# Binding a mixed polar and nonpolar surface on a UbiC transcription regulator-associated domain

A surface that mixes hydrocarbon with charge poses a chemical problem. Nonpolar groups gain from being covered, whereas charged groups must shed water to meet a partner, and pairing may or may not repay that cost. The site considered here, on a UbiC transcription regulator-associated domain-containing protein from Spirochaetota, has aromatic and aliphatic side chains with acidic and basic residues nearby. An 88-residue helical minibinder meets it through its first two helices and the loop between them.

Target sequence: MRLTTREIVFPEGDRQEIEHALSVNQLVDLNGYPLELATTRQIAYRVQRMSTSCERNGDVVSYHLELVGRPELEEEQAWSP

Starting binder sequence: SEEELEEEMRKEMKKIAKSVAREGRALKKLFREGQVLKEDGLFISRNIMRVILFLLKNRKKFGFSEKEVRRLRELKEELKEIEKELNQ

Co-folded model of the target and the binder:
């Protein structure tokens, strides 16, 4: 049985292990947790792409994040009156 | 045990320090690019500042190195500059 390790990768290259799966385009906070309520009063990231690295003892799934700016957050916030 | 809880707390605080540093840099980038409204930027900056000040106050308890403390102080000064610009 192969182990699966999951990590988020920030735009500057920093990596942080997480315990949960994400989807492309998912909005997350600084720790990689899904954001259910969007607000322009927080720093948020979006999963831009996924990659998988196959290693001898298991797979590493990397979620590559991009910083979300005001126009995108305003669209998300409009759905949460 | 108390020792295990204290070690877990120290590990968590160092993760928070890394996260707050990243949050500060992200805010600075958004501000420079005009991607954050003035009121929102001030709100975010003040929240980051609260965490920075808490971490610095407890730096010895959390086992921060001199390098980690210096980074937090540099971030504190960067945020002060951003808030000054936002209040203009």
């Amino acid at each position: 049985m192969r182990l699966t390790t999951r990590e988020i990768v920030f735009p500057e290259g920093d990596r942080q292990e997480i315990e949960h799966a994400l989807s492309v385009n998912q909005l997350v906070d600084l720790n990689g947790y899904p954001l259910e309520l969007a607000t322009t009063r927080q720093i948020a990231y979006r999963v831009q792409r996924m990659s998988t690295s196959c290693e001898r003892n298991g797979d590493v799934v990397s979620y590559h994040l991009e910083l979300v700016g005001r126009p995108e957050l305003e669209e998300e916030q409009a759905w949460s009156p | 045990s108390e020792e295990e809880l204290e070690e877990e707390m120290r590990k968590e605080m160092k993760k928070i320090a890394k996260s707050v540093a990243r949050e500060g840099r992200a805010l600075k980038k958004l501000f420079r690019e005009g991607q954050v409204l003035k009121e929102d930027g001030l709100f975010i900056s003040r929240n980051i500042m609260r965490v920075i000040l808490f971490l610095l106050k407890n730096r010895k308890k959390f086992g921060f190195s001199e390098k980690e403390v210096r980074r937090l102080r540099e971030l504190k000064e960067e945020l002060k500059e951003i808030e000054k610009e936002l209040n203009q």

All structures and binding effects described here come from computation rather than measurement. Each mutant is compared with its parent, the best design up to that point. Residues belong to the binder unless marked as the target's.

## 1. Ser19→Thr + Arg50→Lys + Glu83→Lys

Ser19, in helix 1, only grazes target Gln16, Leu30 and Asn31. Arg50 in helix 2 and Glu83 in helix 3 have no lasting contact with the target.

Predicted binding is essentially unchanged, and the parent is kept. Thr19 rests against target Leu30, presumably through its added methyl group, while neither lysine engages the target. The small new contact brings no evident benefit in this combination.

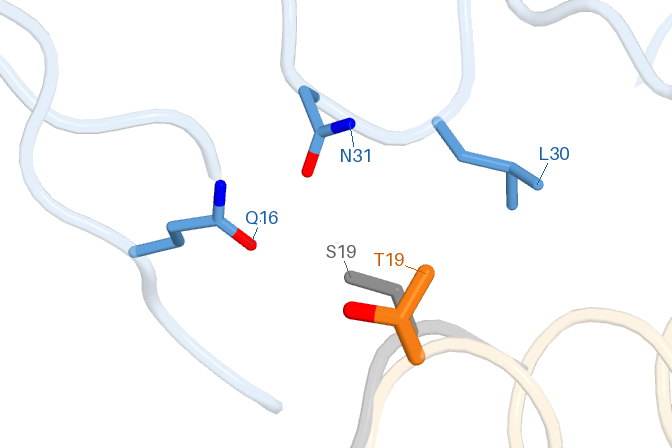
Ser19→Thr beside target Gln16, Leu30 and Asn31, with the old side chain in gray, the new one in orange and target residues in blue. Only one of the repeated predictions is pictured each time, with dashes for its possible hydrogen bonds; only those that persist from model to model count as bonds in the text.

## 2. Ala26→Ile + Asp40→His

Ala26, in helix 1, lies against target Ile43 and Leu67. Asp40, in helix 2, touches target Thr40 and Arg41, hydrogen-bonding to the first and forming a salt bridge with the second.

The pair is predicted to destabilize the complex severely and is discarded. No reliable binding arrangement emerges. Isoleucine may be too bulky for the space that alanine fills, and histidine lacks the negative charge that complements arginine. Either could account for the loss.

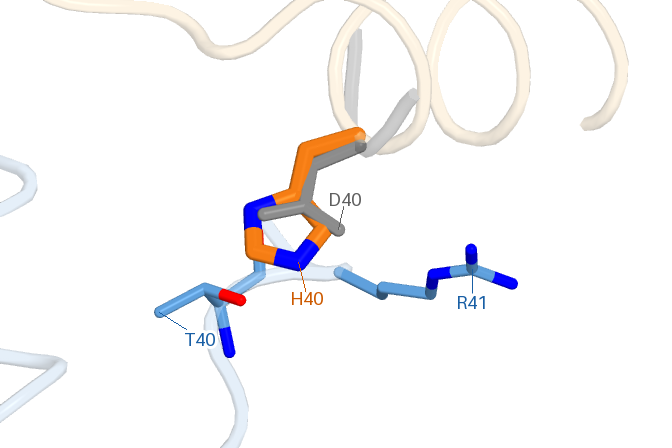
Asp40→His, shown with target Thr40 and Arg41.

## 3. Ser19→Thr + Leu37→Thr + Glu39→Asp

Ser19 sits at the fringe of target Gln16, Leu30 and Asn31. Leu37, in the connecting loop, leans on target Arg70, and Glu39 in helix 2 just reaches target Arg41.

These edits are predicted to be harmless but offer no advantage, so the parent stays. Thr19 only brushes target Leu30 and Asn31, Thr37 maintains the contact with target Arg70, and Asp39 remains marginal. The interface is much as before, which fits the result.

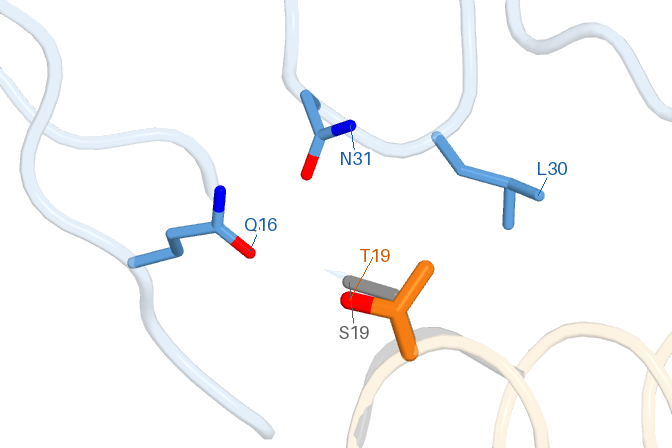
Ser19→Thr near target Gln16, Leu30 and Asn31.

## 4. Glu3→Lys + Arg22→Ile

Glu3, at the start of helix 1, is clear of the target. Arg22 lies across target Phe10 and Leu30 and forms salt bridges with target Glu12 and Asp14.

Predicted binding is stronger, and this mutant becomes the parent. Ile22 gives up the salt bridges and fits against target Phe10, Asp14 and Leu30, while Lys3 makes no steady contact. Covering the nonpolar patch with a compact hydrocarbon may be worth more than ion pairs that compete with water, although this mutant alone cannot separate the two edits.

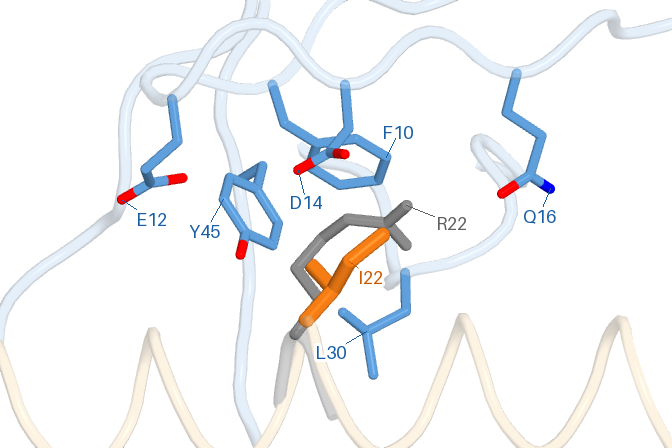
Arg22→Ile among target Phe10, Glu12, Asp14 and Leu30.

## 5. Glu2→Pro + Ser19→Thr

Glu2 has no persistent target contact, and Ser19 lightly touches target Leu30 and Asn31.

The combination is predicted to stabilize the complex, and both edits are carried forward. Thr19 settles on target Leu30, and Pro2 stays off the interface. Proline is often well accommodated at the start of a helix, so it may act through the binder's own structure. Since Thr19 also appears in mutants 1 and 3, with no net gain, its contact is not a sufficient explanation.

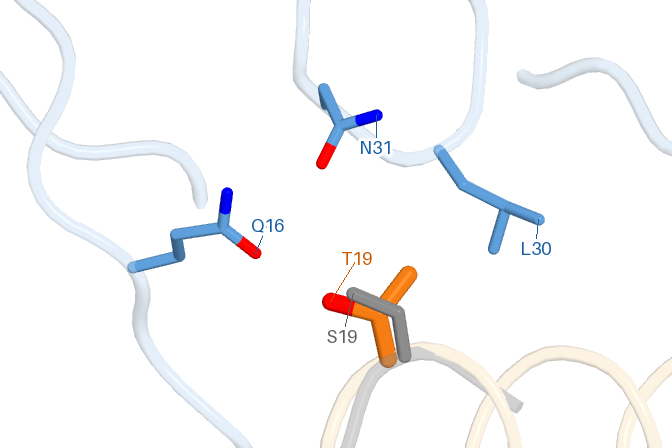
Ser19→Thr and the neighboring target residues Gln16, Leu30 and Asn31.

## 6. Ile22→His + Ala26→Leu

Ile22 covers target Phe10, Asp14 and Leu30. One helical turn along, Ala26 meets target Ile43 and Leu67.

Predicted binding is far weaker, and the edits are dropped. The mutant cannot be placed on the target with confidence. Histidine brings a polar ring to a largely nonpolar patch, and leucine may hold the helix away from the surface. Together with mutant 2, this suggests limited room at position 26, though neither tests that position alone.

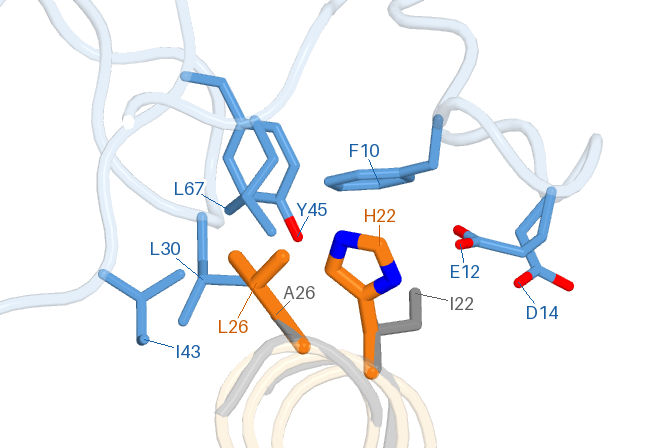
Ile22→His + Ala26→Leu, with target Phe10, Asp14, Leu30, Ile43 and Leu67.

## 7. Arg25→Glu + Gln35→Asn

Arg25, in helix 1, forms salt bridges with target Glu12 and Asp14. Gln35, in the loop, rests on target Gly69 and hydrogen-bonds to the backbone of target Arg70, including through its own main chain.

This pair is predicted to be harmful and is not retained. Glu25 loses steady contact, as expected for an acid facing other acids. Asn35, one methylene shorter than glutamine, only skims target Gly69, Arg70 and Pro71, and the hydrogen bonds are gone. Both losses plausibly contribute.

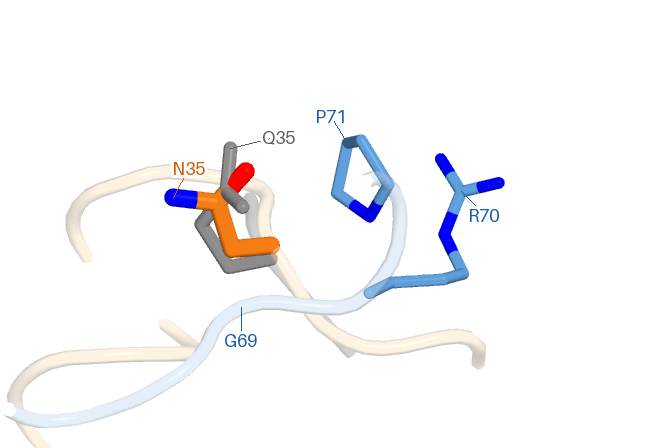
Gln35→Asn alongside target Gly69, Arg70 and Pro71.

## 8. Leu37→Thr

Leu37 lies against target Arg70.

The edit makes no appreciable difference to predicted binding, and the parent is unchanged. Thr37 holds the same contact. Elsewhere, Asp40 gains a salt bridge with target Arg70 and Lys15 comes to touch target Gln16, while Gln35 loses its main-chain hydrogen bond to target Arg70. These shifts may roughly cancel, and leucine's larger nonpolar surface seems dispensable here.

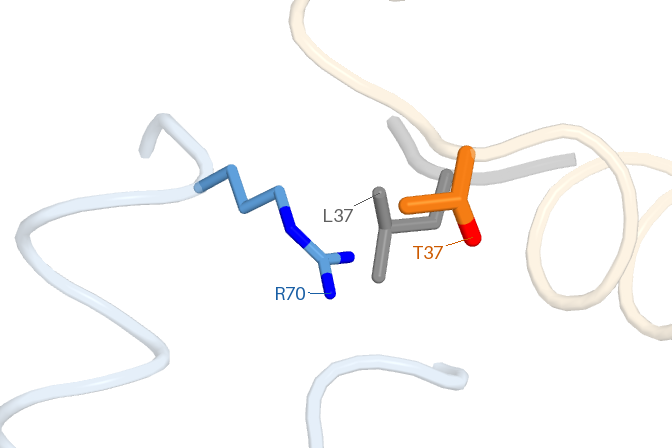
Leu37→Thr next to target Arg70.

## 9. Thr19→Gln + Leu30→Met + Asp40→Leu

Thr19 contacts target Leu30, and the binder's own Leu30, in helix 1, contacts target Leu67. Asp40 makes its hydrogen bond to target Thr40 and its salt bridge to target Arg41.

The complex is predicted to be greatly destabilized, so the parent stands. No dependable bound structure results. Leucine at position 40 can make neither polar interaction, which is a likely cause, but the longer, more flexible side chains at 19 and 30 could also disturb the fit.

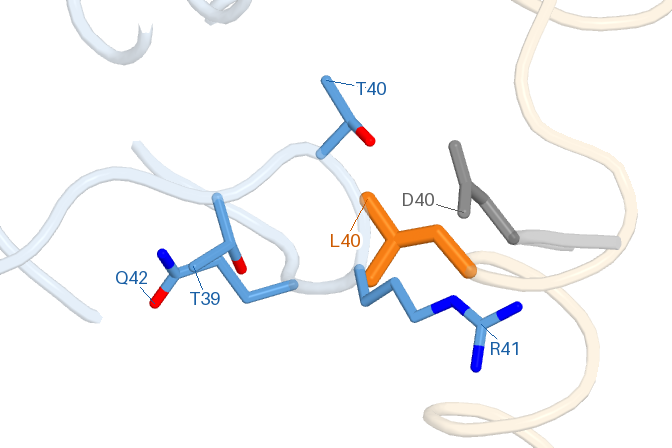
Asp40→Leu beside target Thr39, Thr40, Arg41 and Gln42.

## 10. Leu30→Glu + Asp40→Gln

The binder's Leu30 makes a hydrocarbon contact with target Leu67, while Asp40 pairs with target Thr40 and Arg41.

Both edits are set aside, because predicted binding is much weaker. The model leaves the binder's position uncertain. Glutamate would press a charge against a nonpolar side chain, and glutamine can hydrogen-bond but cannot form a salt bridge. Each edit creates a plausible mismatch, and their shares are unknown.

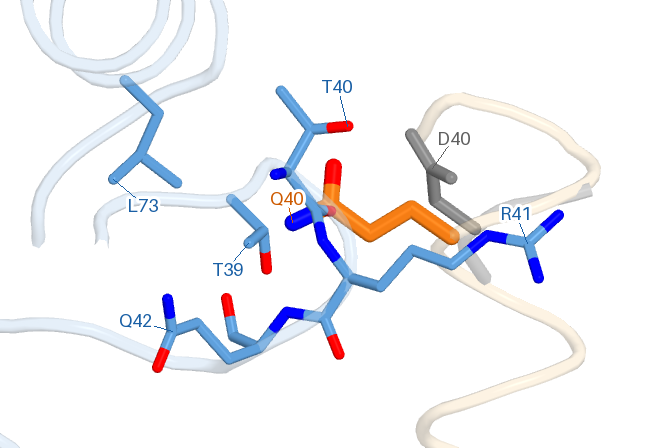
Asp40→Gln with target Thr40, Arg41 and Gln42.

## 11. Ile22→Arg

Ile22 sits on target Phe10, Asp14 and Leu30. This edit restores the starting residue.

Predicted binding is weaker, and isoleucine is kept. Arg22 still touches target Phe10 and Leu30 but does not recover its earlier salt bridges, so it probably pays to shed water without a compensating partner. As a single edit, this mutant shows that the predictions prefer isoleucine to arginine here, and it supports a role for Ile22 in mutant 4.

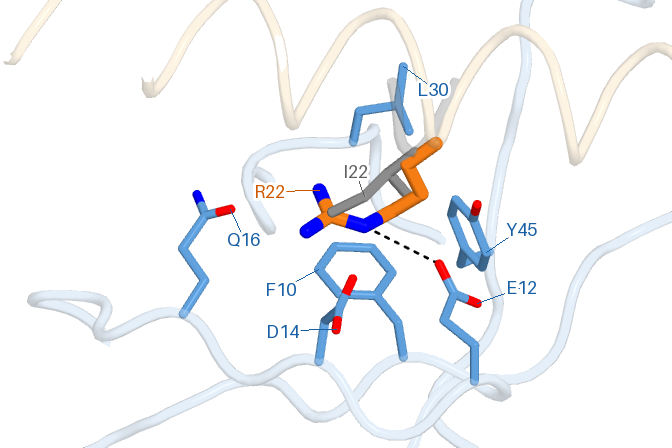
Ile22→Arg amid target Phe10, Glu12, Asp14 and Leu30.

## 12. Lys18→Gln + Thr19→Tyr + Asp40→Ser

Lys18, in helix 1, hydrogen-bonds to the backbone of target Arg15. Thr19 touches target Leu30, and Asp40 engages target Thr40 and Arg41.

The set is predicted to be very harmful and goes no further. There is no trustworthy structure from which to read new contacts. Serine removes the charge at 40, tyrosine may crowd position 19, and glutamine may not reproduce the lysine's hydrogen bond. Every mutant lacking Asp40 fares badly, which implicates the carboxylate, but each also carries other edits.

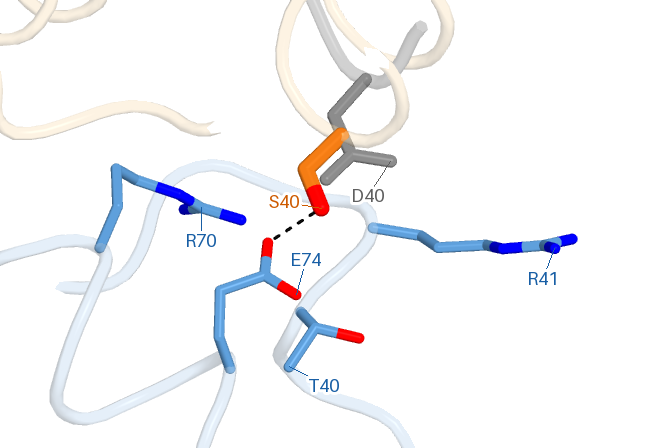
Asp40→Ser, shown with target Thr40, Arg41, Arg70 and Glu74.

## 13. Ala21→Leu + Val36→Thr + Leu37→Thr

Ala21 in helix 1 and Val36 in the loop make no regular contact with the target. Leu37 rests on target Arg70.

Together the edits are predicted to be helpful, and the mutant becomes the parent. Leu21 and Thr36 remain off the interface, and Thr37 stays against target Arg70. Asp40 adds a salt bridge to that arginine, while Gln35 loses its contact with target Gly69 and its main-chain bond to target Arg70.

Leu37→Thr alone gives the same salt bridge without benefit in mutant 8. The gain therefore seems to need Leu21, Thr36 or both, perhaps through the binder's fold, and the contacts do not explain it.

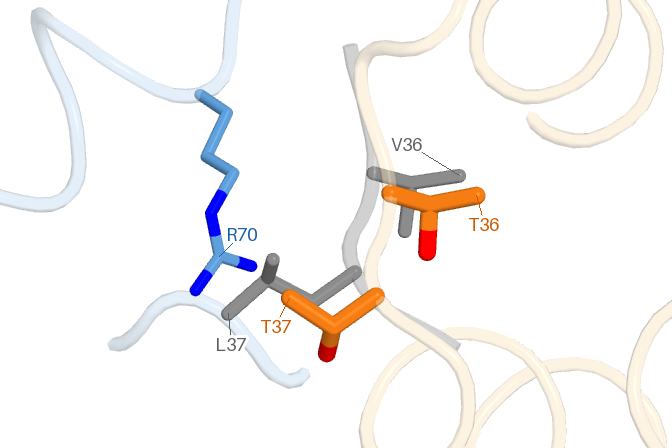
Val36→Thr + Leu37→Thr near target Arg70.

## 14. Glu39→Asp + Val51→Thr

In this parent, Glu39 forms a salt bridge with target Arg41. Val51, further along helix 2, does not engage the target.

Predicted binding stays about level, and the edits are not adopted. The shorter Asp39 hardly reaches target Arg41, Asp40 no longer nestles against that residue, and Thr51 makes no steady contact. The ion pair from position 39 appears to contribute little, consistent with mutant 3.

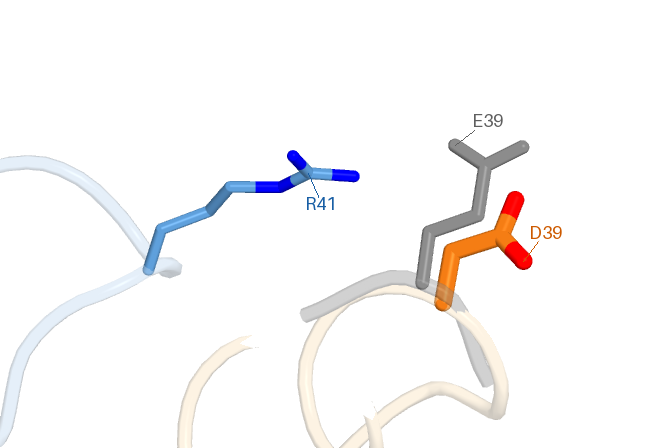
Glu39→Asp beside target Arg41.

## 15. Ile22→Val + Phe43→Asn

Ile22 contacts target Phe10, Asp14 and Leu30. Phe43, in helix 2, lies against target Arg41.

A large destabilization is predicted, and the parent is retained. No convincing complex is obtained. Valine offers one carbon fewer to the nonpolar patch, while asparagine removes the aromatic face beside the arginine and is less suited to a helix. The second change is chemically more drastic, but the two are not separated.

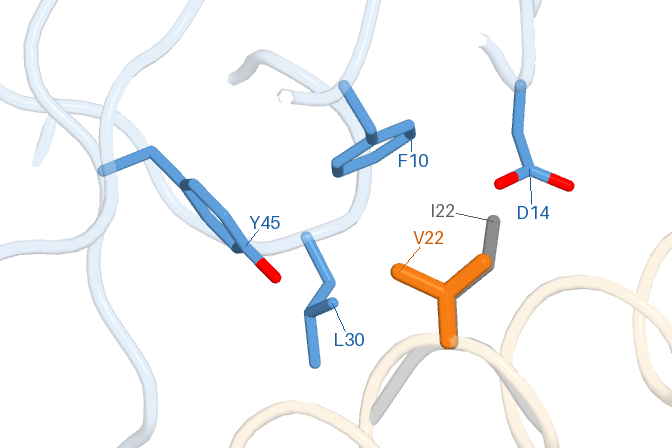
Ile22→Val with target Phe10, Asp14, Leu30 and Tyr45.

## 16. Phe31→Leu

Phe31, toward the end of helix 1, has no sustained contact with the target.

Predicted binding is stronger, and the edit is kept. Leu31 does not engage the target either, but Gln35 regains its contact with target Gly69 and its main-chain hydrogen bond to target Arg70. The effect is probably indirect, with the smaller side chain letting the nearby loop sit more favorably.

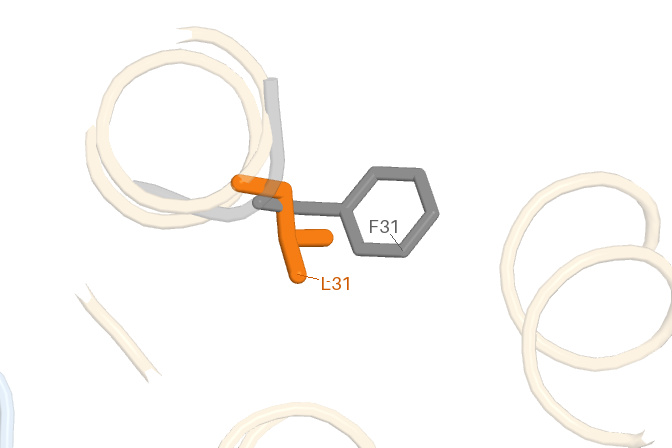
Phe31→Leu, with no target residue close enough to be drawn.

## What the target wants from a binder

Mutant 16 is the best design overall. It carries Glu2→Pro + Glu3→Lys + Ser19→Thr + Ala21→Leu + Arg22→Ile + Phe31→Leu + Val36→Thr + Leu37→Thr. Its predicted binding is far stronger than that of the starting design, and its interface is modelled with confidence.

Final binder sequence: SPKELEEEMRKEMKKIAKTVLIEGRALKKLLREGQTTKEDGLFISRNIMRVILFLLKNRKKFGFSEKEVRRLRELKEELKEIEKELNQ

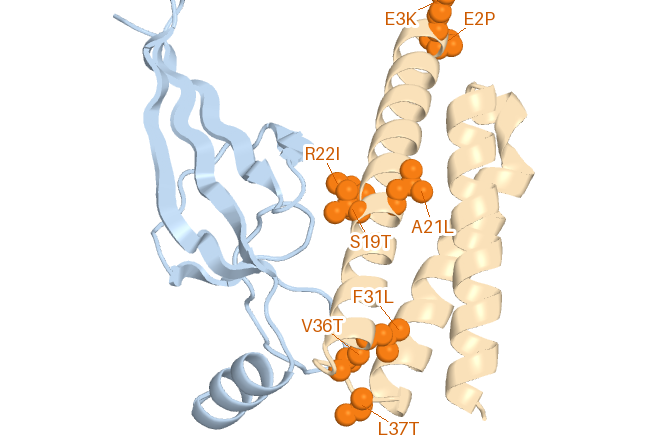
The final complex, with the target in pale blue, the binder in pale orange and side chains that differ from the start as orange spheres.

Along helix 1, the predictions favor nonpolar side chains of closely matched size: isoleucine at 22 on target Phe10, alanine at 26 against target Ile43 and Leu67, and leucine at 30 on target Leu67. The preference for isoleucine over arginine is tested directly, while the other two are inferred from combined edits. Thr19 touches target Leu30, and Glu23 and Lys29, both untested, also cover this surface. At its polar margin, the favored design keeps Arg25 opposite target Glu12 and Asp14, and Lys18 at the backbone of target Arg15.

In the loop and helix 2, the predictions favor Gln35 along the target backbone at Gly69 and Arg70, and Asp40 bonded to target Thr40, Arg41 and Arg70. Phe43 flanks target Arg41, and the untested Ile44 covers target Arg41, Gln42 and Ile43. Position 37 accepts leucine or threonine, and position 39 accepts either acid. Residues outside the interface can also matter, as Leu31 shows.

The predictions disfavor arginine at 22. Less certainly, because the edits come in combination, they argue against histidine or valine at 22, an acid at 25 or 30, bulk at 26, a shorter amide at 35, loss of the carboxylate at 40 and loss of the aromatic ring at 43.